An acidic surface interrupted by exposed hydrocarbon poses a double problem for a binder: carboxylates must find polar partners as they lose contact with water, while the nonpolar groups beside them need a close, complementary cover. The acyl carrier protein from Myxococcia presents such a site, here addressed by an antibody Fv.

Target sequence: MSRAEILGRIQLMMKELFELDSVRVQPDARLVEDLELDSLDAIDLAVKVEETTGLAFDEARIRELRTVDDVIVAIEGIVSAQGLPALRSLAPAQTDR

Starting heavy and light variable domains: VH: QVQLVQSGAEVKKPGSSVKVSCKASGGSISNLVISWVRQAPGQGLEWMGWIIPIAGTTNYAQKFQGRVIITADESSNTAYMELNSLKSEDTAVYYCAKVMVSAAYVLNWPIVQLLGIWGQGTMVTVSS VL: DIVLTQTPLSLPVSLGDQASISCRSSQSLVNSRGTIYLHWYLQKPGQSPKLLIYKASNRASGVPDRFSGSGSGTDFTLKISRVEAEDLGVYFCSQDARGSPLTFGAGTKLELK

Numbering runs sequentially along each chain, and antibody residues are labelled heavy or light. All structures and changes in binding come from prediction, with nothing measured at the bench.

In the starting model, heavy CDR3 lies across the target's Ser39, Leu40, Ala42, Ile43 and Ile62, while the light chain faces its Glu36, Asp38 and Asp41. Each mutant is made from, and compared with, the working design, meaning the best so far.

The opening mutant has glycine in place of light Asn31, a CDR1 residue that rests against the target's Glu36. Relative to the working design, this is predicted to make a far poorer binder. No reliable bound arrangement emerges. Glycine removes the side chain and frees the backbone, which may unsettle the loop.

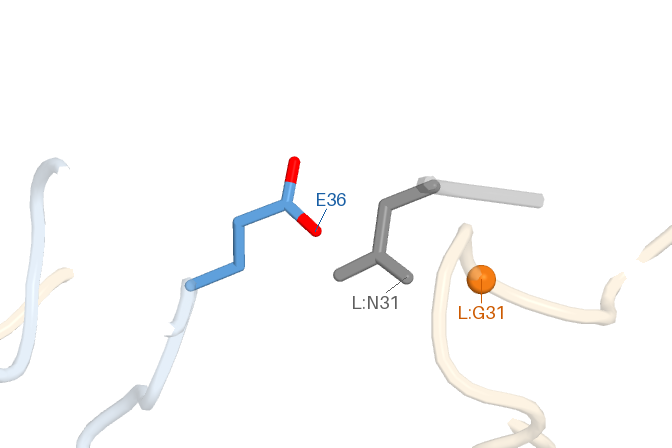
Glycine in place of light Asn31 near target Glu36, with the old side chain gray, the new residue orange and target residues blue. Only one of the repeated predictions is pictured each time, with dashes for its possible hydrogen bonds; the text counts only contacts that most of the models share.

Isoleucine is tried in place of light Tyr37, which lies against the target's Asp38 and hydrogen-bonds to it. In terms of predicted binding, this is a large step backward. The complex cannot be modelled with confidence. Isoleucine has no hydroxyl, so the carboxylate would presumably lose a partner.

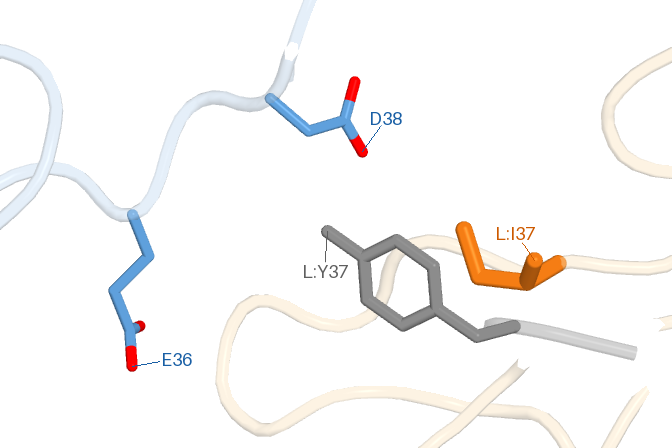
Isoleucine in place of light Tyr37, with target Glu36 and Asp38.

Another mutant carries tyrosine in place of heavy Val112, which touches the target's Asp38 and Leu40 and bonds through its backbone to Ser39. According to the prediction, it binds far worse than the working design. Its placement is uncertain, but a ring may be too large where the main chain approaches the target so closely.

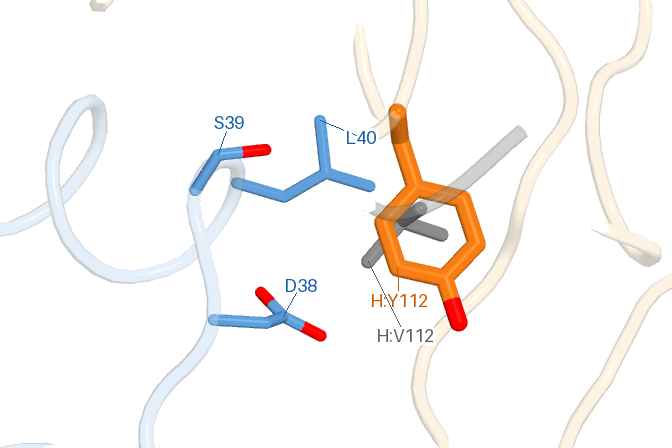
Tyrosine in place of heavy Val112, with target Asp38, Ser39 and Leu40.

Threonine in place of heavy Tyr105 removes a ring that contacts the target's Ala42, Ile43, Glu59 and Ile62. In this mutant, the modelled interaction is strengthened, and it becomes the working design. Threonine sits against target Ser39 instead. Lost contacts do not explain a gain, though a smaller residue may let CDR3 settle more comfortably against the helices.

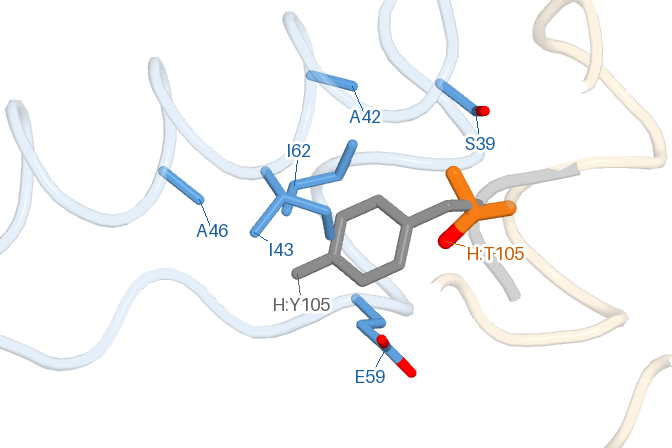
Threonine in place of heavy Tyr105, with target Ser39, Ala42, Ile43, Glu59 and Ile62.

Next comes tyrosine in place of heavy Asn108, which now touches the target's Arg63 and hydrogen-bonds to its backbone. The mutant's predicted hold on the target is firmer, and the mutation is carried forward. Tyrosine lies against target Val32 and Arg66 and hydrogen-bonds to Glu33, plausibly suiting a spot that offers both nonpolar surface and a carboxylate. Elsewhere, heavy Ala104 reaches target Glu59, light Tyr54 meets target Leu40, and light Arg33 bonds to the backbone of target Phe18.

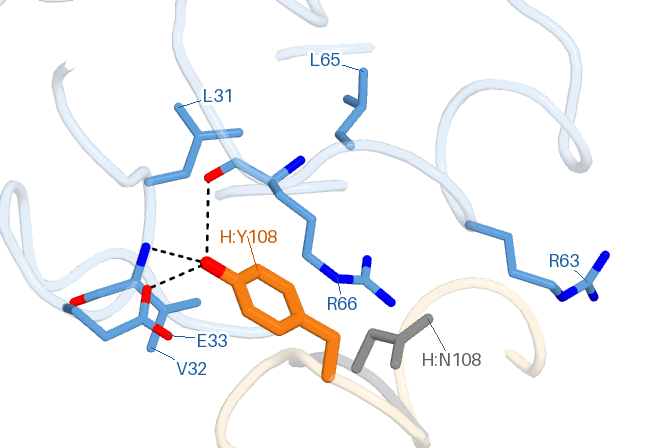
Tyrosine in place of heavy Asn108, with target Val32, Glu33, Arg63 and Arg66.

Leucine is substituted for light Arg33. The arginine forms a salt bridge with the target's Asp41, bonds to the backbone of its Phe18, Leu35 and Glu36, and touches its Leu20 and Leu37. The prediction is that leucine renders the binder far less potent. Only nonbonded contact with target Leu35 and Glu36 remains, probably because a hydrocarbon can replace neither the charge nor the hydrogen-bond donors of a guanidinium.

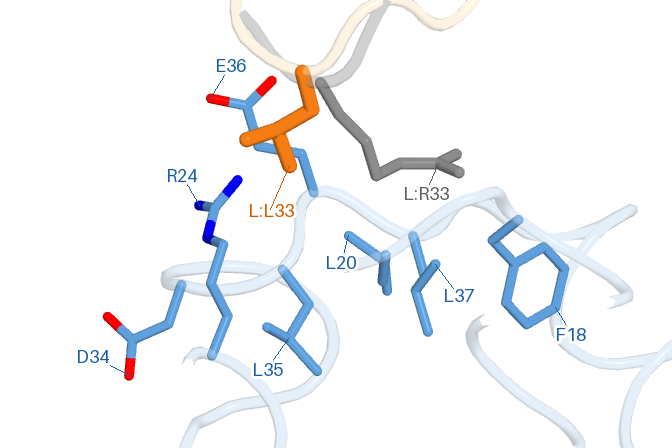
Leucine in place of light Arg33, with target Phe18, Leu20, Leu35, Glu36 and Leu37.

Histidine is placed at light Asn31, which by now only grazes the target's Glu36. Relative to the working design, it makes a poorer binder in the model. The ring contacts Glu36 and light Arg98 gains a bond to that residue's backbone, but light Arg33 loses its main-chain bond to it, and heavy Ala104 leaves target Glu59. The added bulk may shift CDR1.

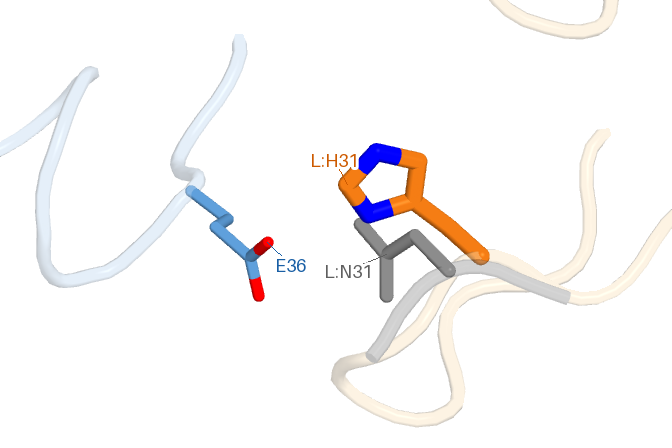
Histidine in place of light Asn31, with target Glu36.

Methionine in place of heavy Trp109 alters a residue nestled among the target's Leu31, Val32, Leu37, Asp38, Ser39 and Ala42. For computed binding, this is a major setback. Methionine retains target Leu37, Asp38 and Ala42 but loses the others, and contacts rearrange elsewhere in both chains. A slim, flexible chain seems to fill this hollow less well than a flat ring.

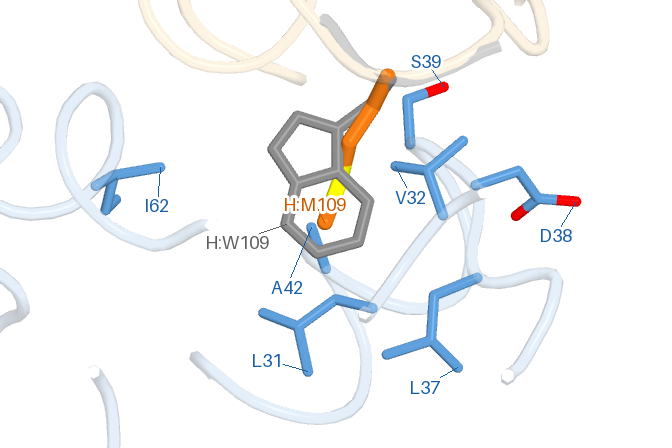
Methionine in place of heavy Trp109, with target Leu31, Val32, Leu37, Asp38, Ser39 and Ala42.

Tryptophan is tried in place of light Arg33, the partner of the target's Asp41 and nearby loop backbone. The mutant is predicted to bind far worse than the working design. The indole touches target Leu20, Arg24, Leu35 and Glu36 and bonds to the Leu35 backbone, but the salt bridge is gone. Broad contact apparently cannot replace the arginine's polar network.

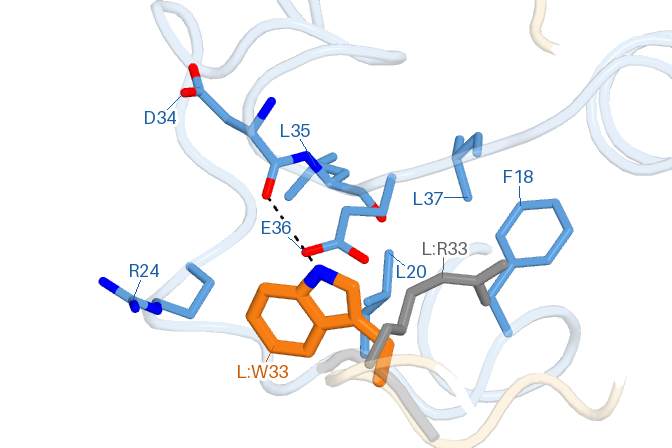
Tryptophan in place of light Arg33, with target Leu20, Arg24, Leu35 and Glu36.

Tyrosine in place of heavy Trp109 changes the ring in the hollow bounded by the target's Leu31, Val32, Leu37 and Ala42. Here the modelled interaction is weakened. Tyrosine keeps most contacts, reaches target Arg63 and bonds to the backbone of target Ile62 and Leu65, but loses target Leu31. Satisfying the hydroxyl may draw the ring from its best seat.

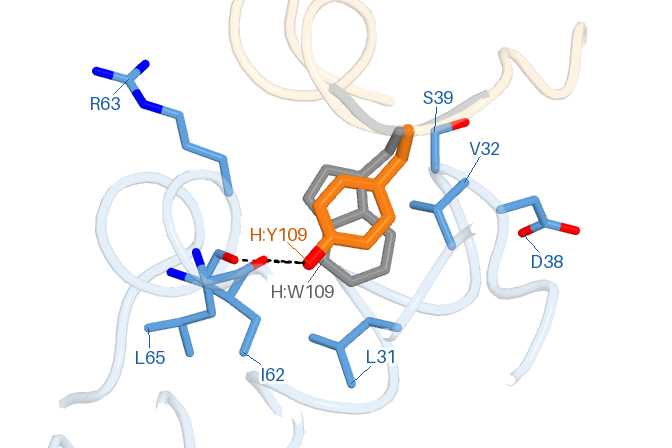
Tyrosine in place of heavy Trp109, with target Leu31, Val32, Ile62, Arg63 and Leu65.

Phenylalanine is introduced in place of heavy Leu114, which leans on the target's Leu40. Judged against the working design, the predicted hold is far looser. No dependable complex is obtained. Both side chains are nonpolar, so size or shape is the likelier difficulty.

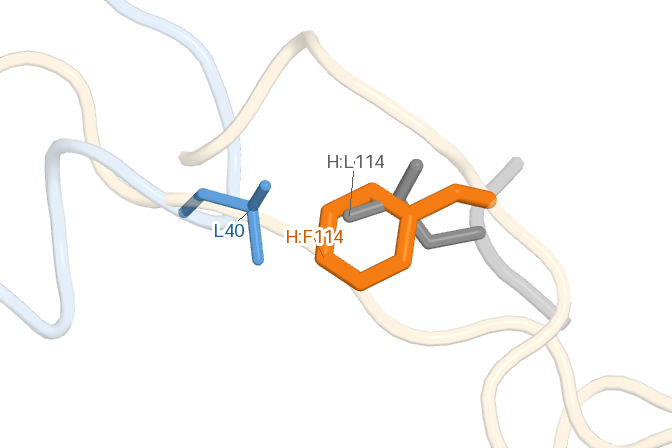
Phenylalanine in place of heavy Leu114, overlaid on the earlier design's pose, with target Leu40.

Serine in place of heavy Ile111 changes a residue that only brushes the target's Ser39. The mutation is expected to leave the binder much less potent. Serine makes the same marginal contact, while heavy Ala104 loses target Glu59 and heavy Tyr108 gains target Arg63. These small shifts hardly explain the loss; isoleucine may support the fold of CDR3 itself.

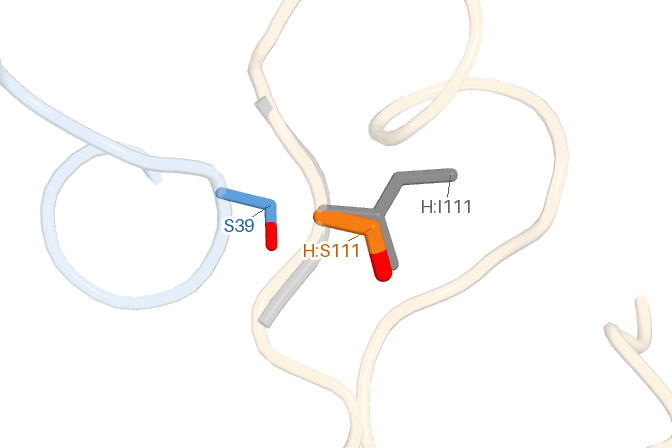
Serine in place of heavy Ile111, with target Ser39.

Tryptophan goes in place of light Asn31, on the fringe of the target's Glu36. The result is a poorer predicted binder than the working design. The indole finds no stable target contact and, as with histidine, light Arg98 gains a bond to the Glu36 backbone while light Arg33 loses its main-chain bond to Glu36. Together with the glycine mutant, this suggests that asparagine mainly helps to shape CDR1.

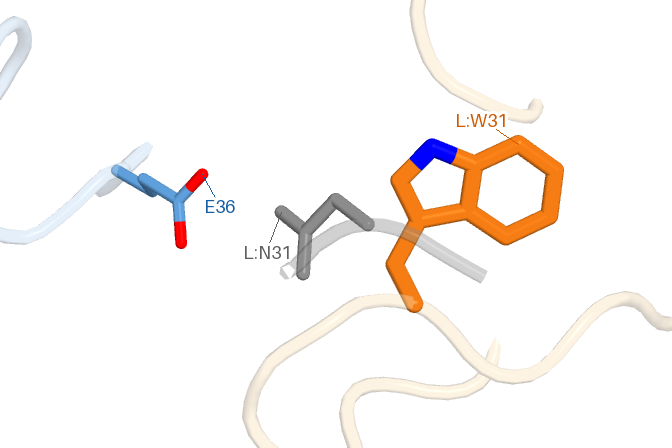
Tryptophan in place of light Asn31, with target Glu36.

Phenylalanine is tried in place of heavy Trp109, amid the target's Leu31, Val32, Leu37, Asp38, Ser39 and Ala42. In terms of predicted binding, this is an improvement, and the mutant becomes the working design. Phenylalanine keeps all these neighbours, although heavy Pro110 loses target Asp38 and light Arg33 its bond to target Phe18. The contacts alone do not explain the gain. A compact ring may fit more easily than an indole, without tyrosine's hydroxyl or methionine's flexibility.

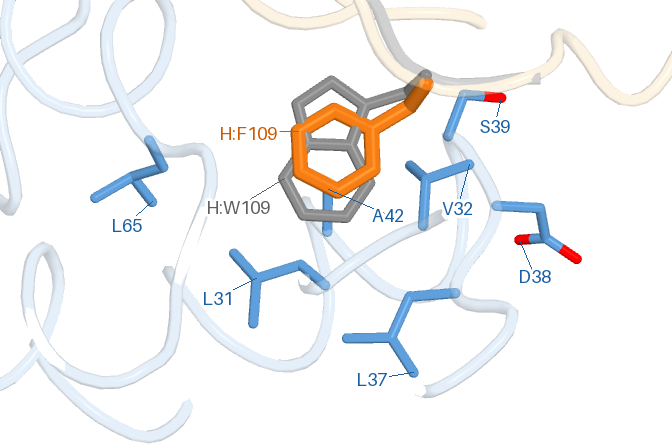
Phenylalanine in place of heavy Trp109, with target Leu31, Val32, Leu37, Asp38, Ser39 and Ala42.

On this new background, phenylalanine again takes the place of heavy Leu114, still beside the target's Leu40. According to the prediction, the mutant binds far worse. Once more it cannot be placed reliably, consistent with a local problem of shape that the change at heavy position 109 does not relieve.

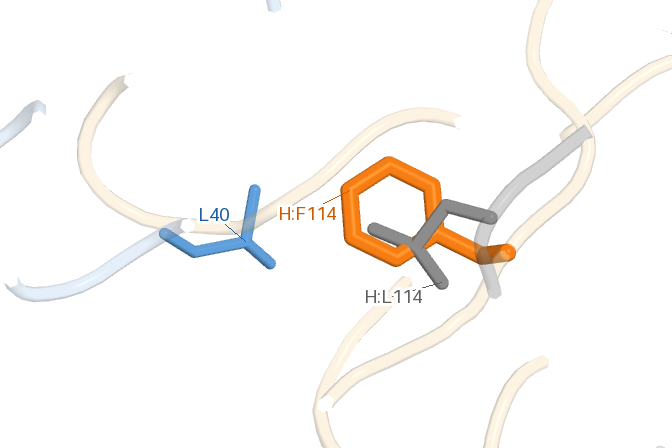
Phenylalanine in place of heavy Leu114, superimposed on the earlier design's pose, with target Leu40.

Asparagine is put in place of light Arg33, which currently touches the target's Leu20, bonds to the backbone of Leu35 and Glu36, and pairs with Asp41. The computed interaction is weakened. Asparagine keeps the Leu20 contact and Leu35 bond and adds a bond to target Arg24, but forms no salt bridge; heavy Val112 and Leu114 also leave target Leu40. A short, neutral amide seems to supply only part of what arginine does.

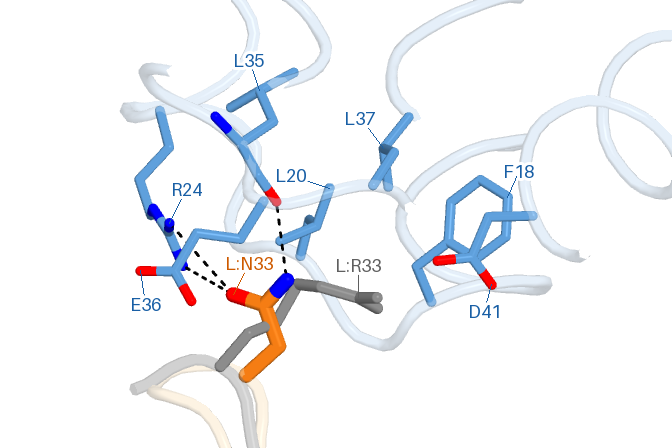
Asparagine in place of light Arg33, with target Leu20, Arg24, Leu35, Glu36 and Asp41.

Phenylalanine in place of heavy Ala104 enlarges a residue adjoining the target's Glu59 and Ile62. The modelled hold is looser than that of the working design. The ring touches target Glu59 and Arg63, while heavy Tyr108 loses its packing against target Glu33, and heavy Val112 and Leu114 leave target Leu40. Bulk here may lever CDR3 out of position.

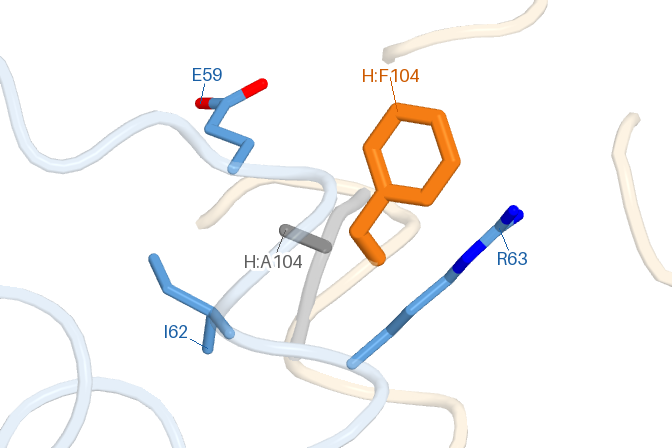
Phenylalanine in place of heavy Ala104, with target Glu59, Ile62 and Arg63.

Lysine in place of heavy Phe109 exchanges the ring that sits among the target's Leu31, Val32, Leu37, Asp38, Ser39 and Ala42. This is predicted to render the binder far less potent. No trustworthy bound structure results. Despite the acidic surroundings, burying a charge in this largely nonpolar hollow is probably costly.

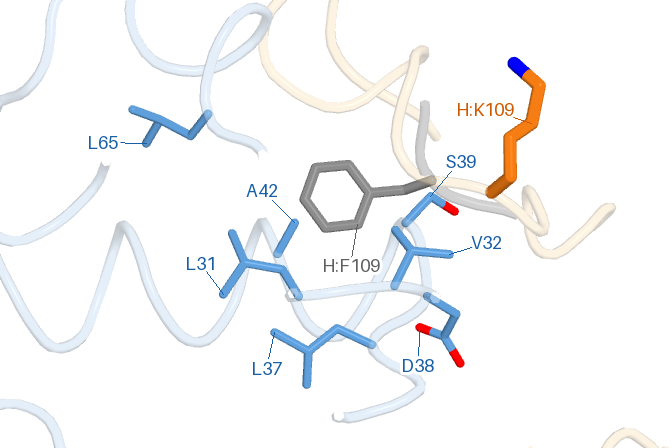
Lysine in place of heavy Phe109, with target Leu31, Val32, Leu37, Asp38, Ser39 and Ala42.

The best design overall carries heavy Thr105, Tyr108 and Phe109, with the light chain unchanged. Its interface is modelled with confidence, and it is predicted to bind far better than the starting antibody.

Final sequences: VH: QVQLVQSGAEVKKPGSSVKVSCKASGGSISNLVISWVRQAPGQGLEWMGWIIPIAGTTNYAQKFQGRVIITADESSNTAYMELNSLKSEDTAVYYCAKVMVSAATVLYFPIVQLLGIWGQGTMVTVSS VL: DIVLTQTPLSLPVSLGDQASISCRSSQSLVNSRGTIYLHWYLQKPGQSPKLLIYKASNRASGVPDRFSGSGSGTDFTLKISRVEAEDLGVYFCSQDARGSPLTFGAGTKLELK

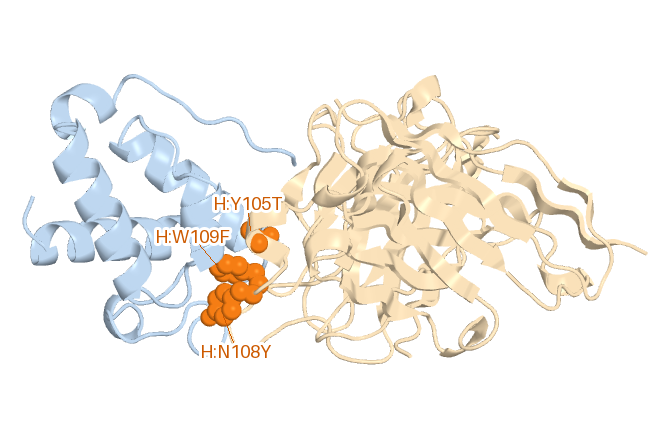
The whole final complex, with the target pale blue, the binder pale orange and side chains that differ from the start as orange spheres.

For this target, the predictions favor a nonpolar anchor flanked by specific polar partners. Heavy position 109 is best served by phenylalanine in the hollow lined by target Leu31, Val32, Leu37 and Ala42. Tyrosine at heavy 108 covers target Val32 and Arg66 and bonds to Glu33, while small residues suit heavy 104 and 105 against the helices. Heavy Pro110 and Val112 hold target Ser39 through their backbone, and heavy Val112 and Leu114 provide aliphatic cover for target Leu40.

On the acidic side, the models favor keeping light Arg33 for target Asp41 and the adjoining backbone, and light Tyr37 for target Asp38. Light Lys55, which pairs with both aspartates, and light Ser32, which bonds to target Glu36, are untested. The predictions argue against rings at heavy 104, 112 and 114, a flexible or charged anchor, and removal of the donors facing the carboxylates. They also favor retaining light Asn31 and heavy Ile111, which scarcely contact the target but may hold the binding loops in shape.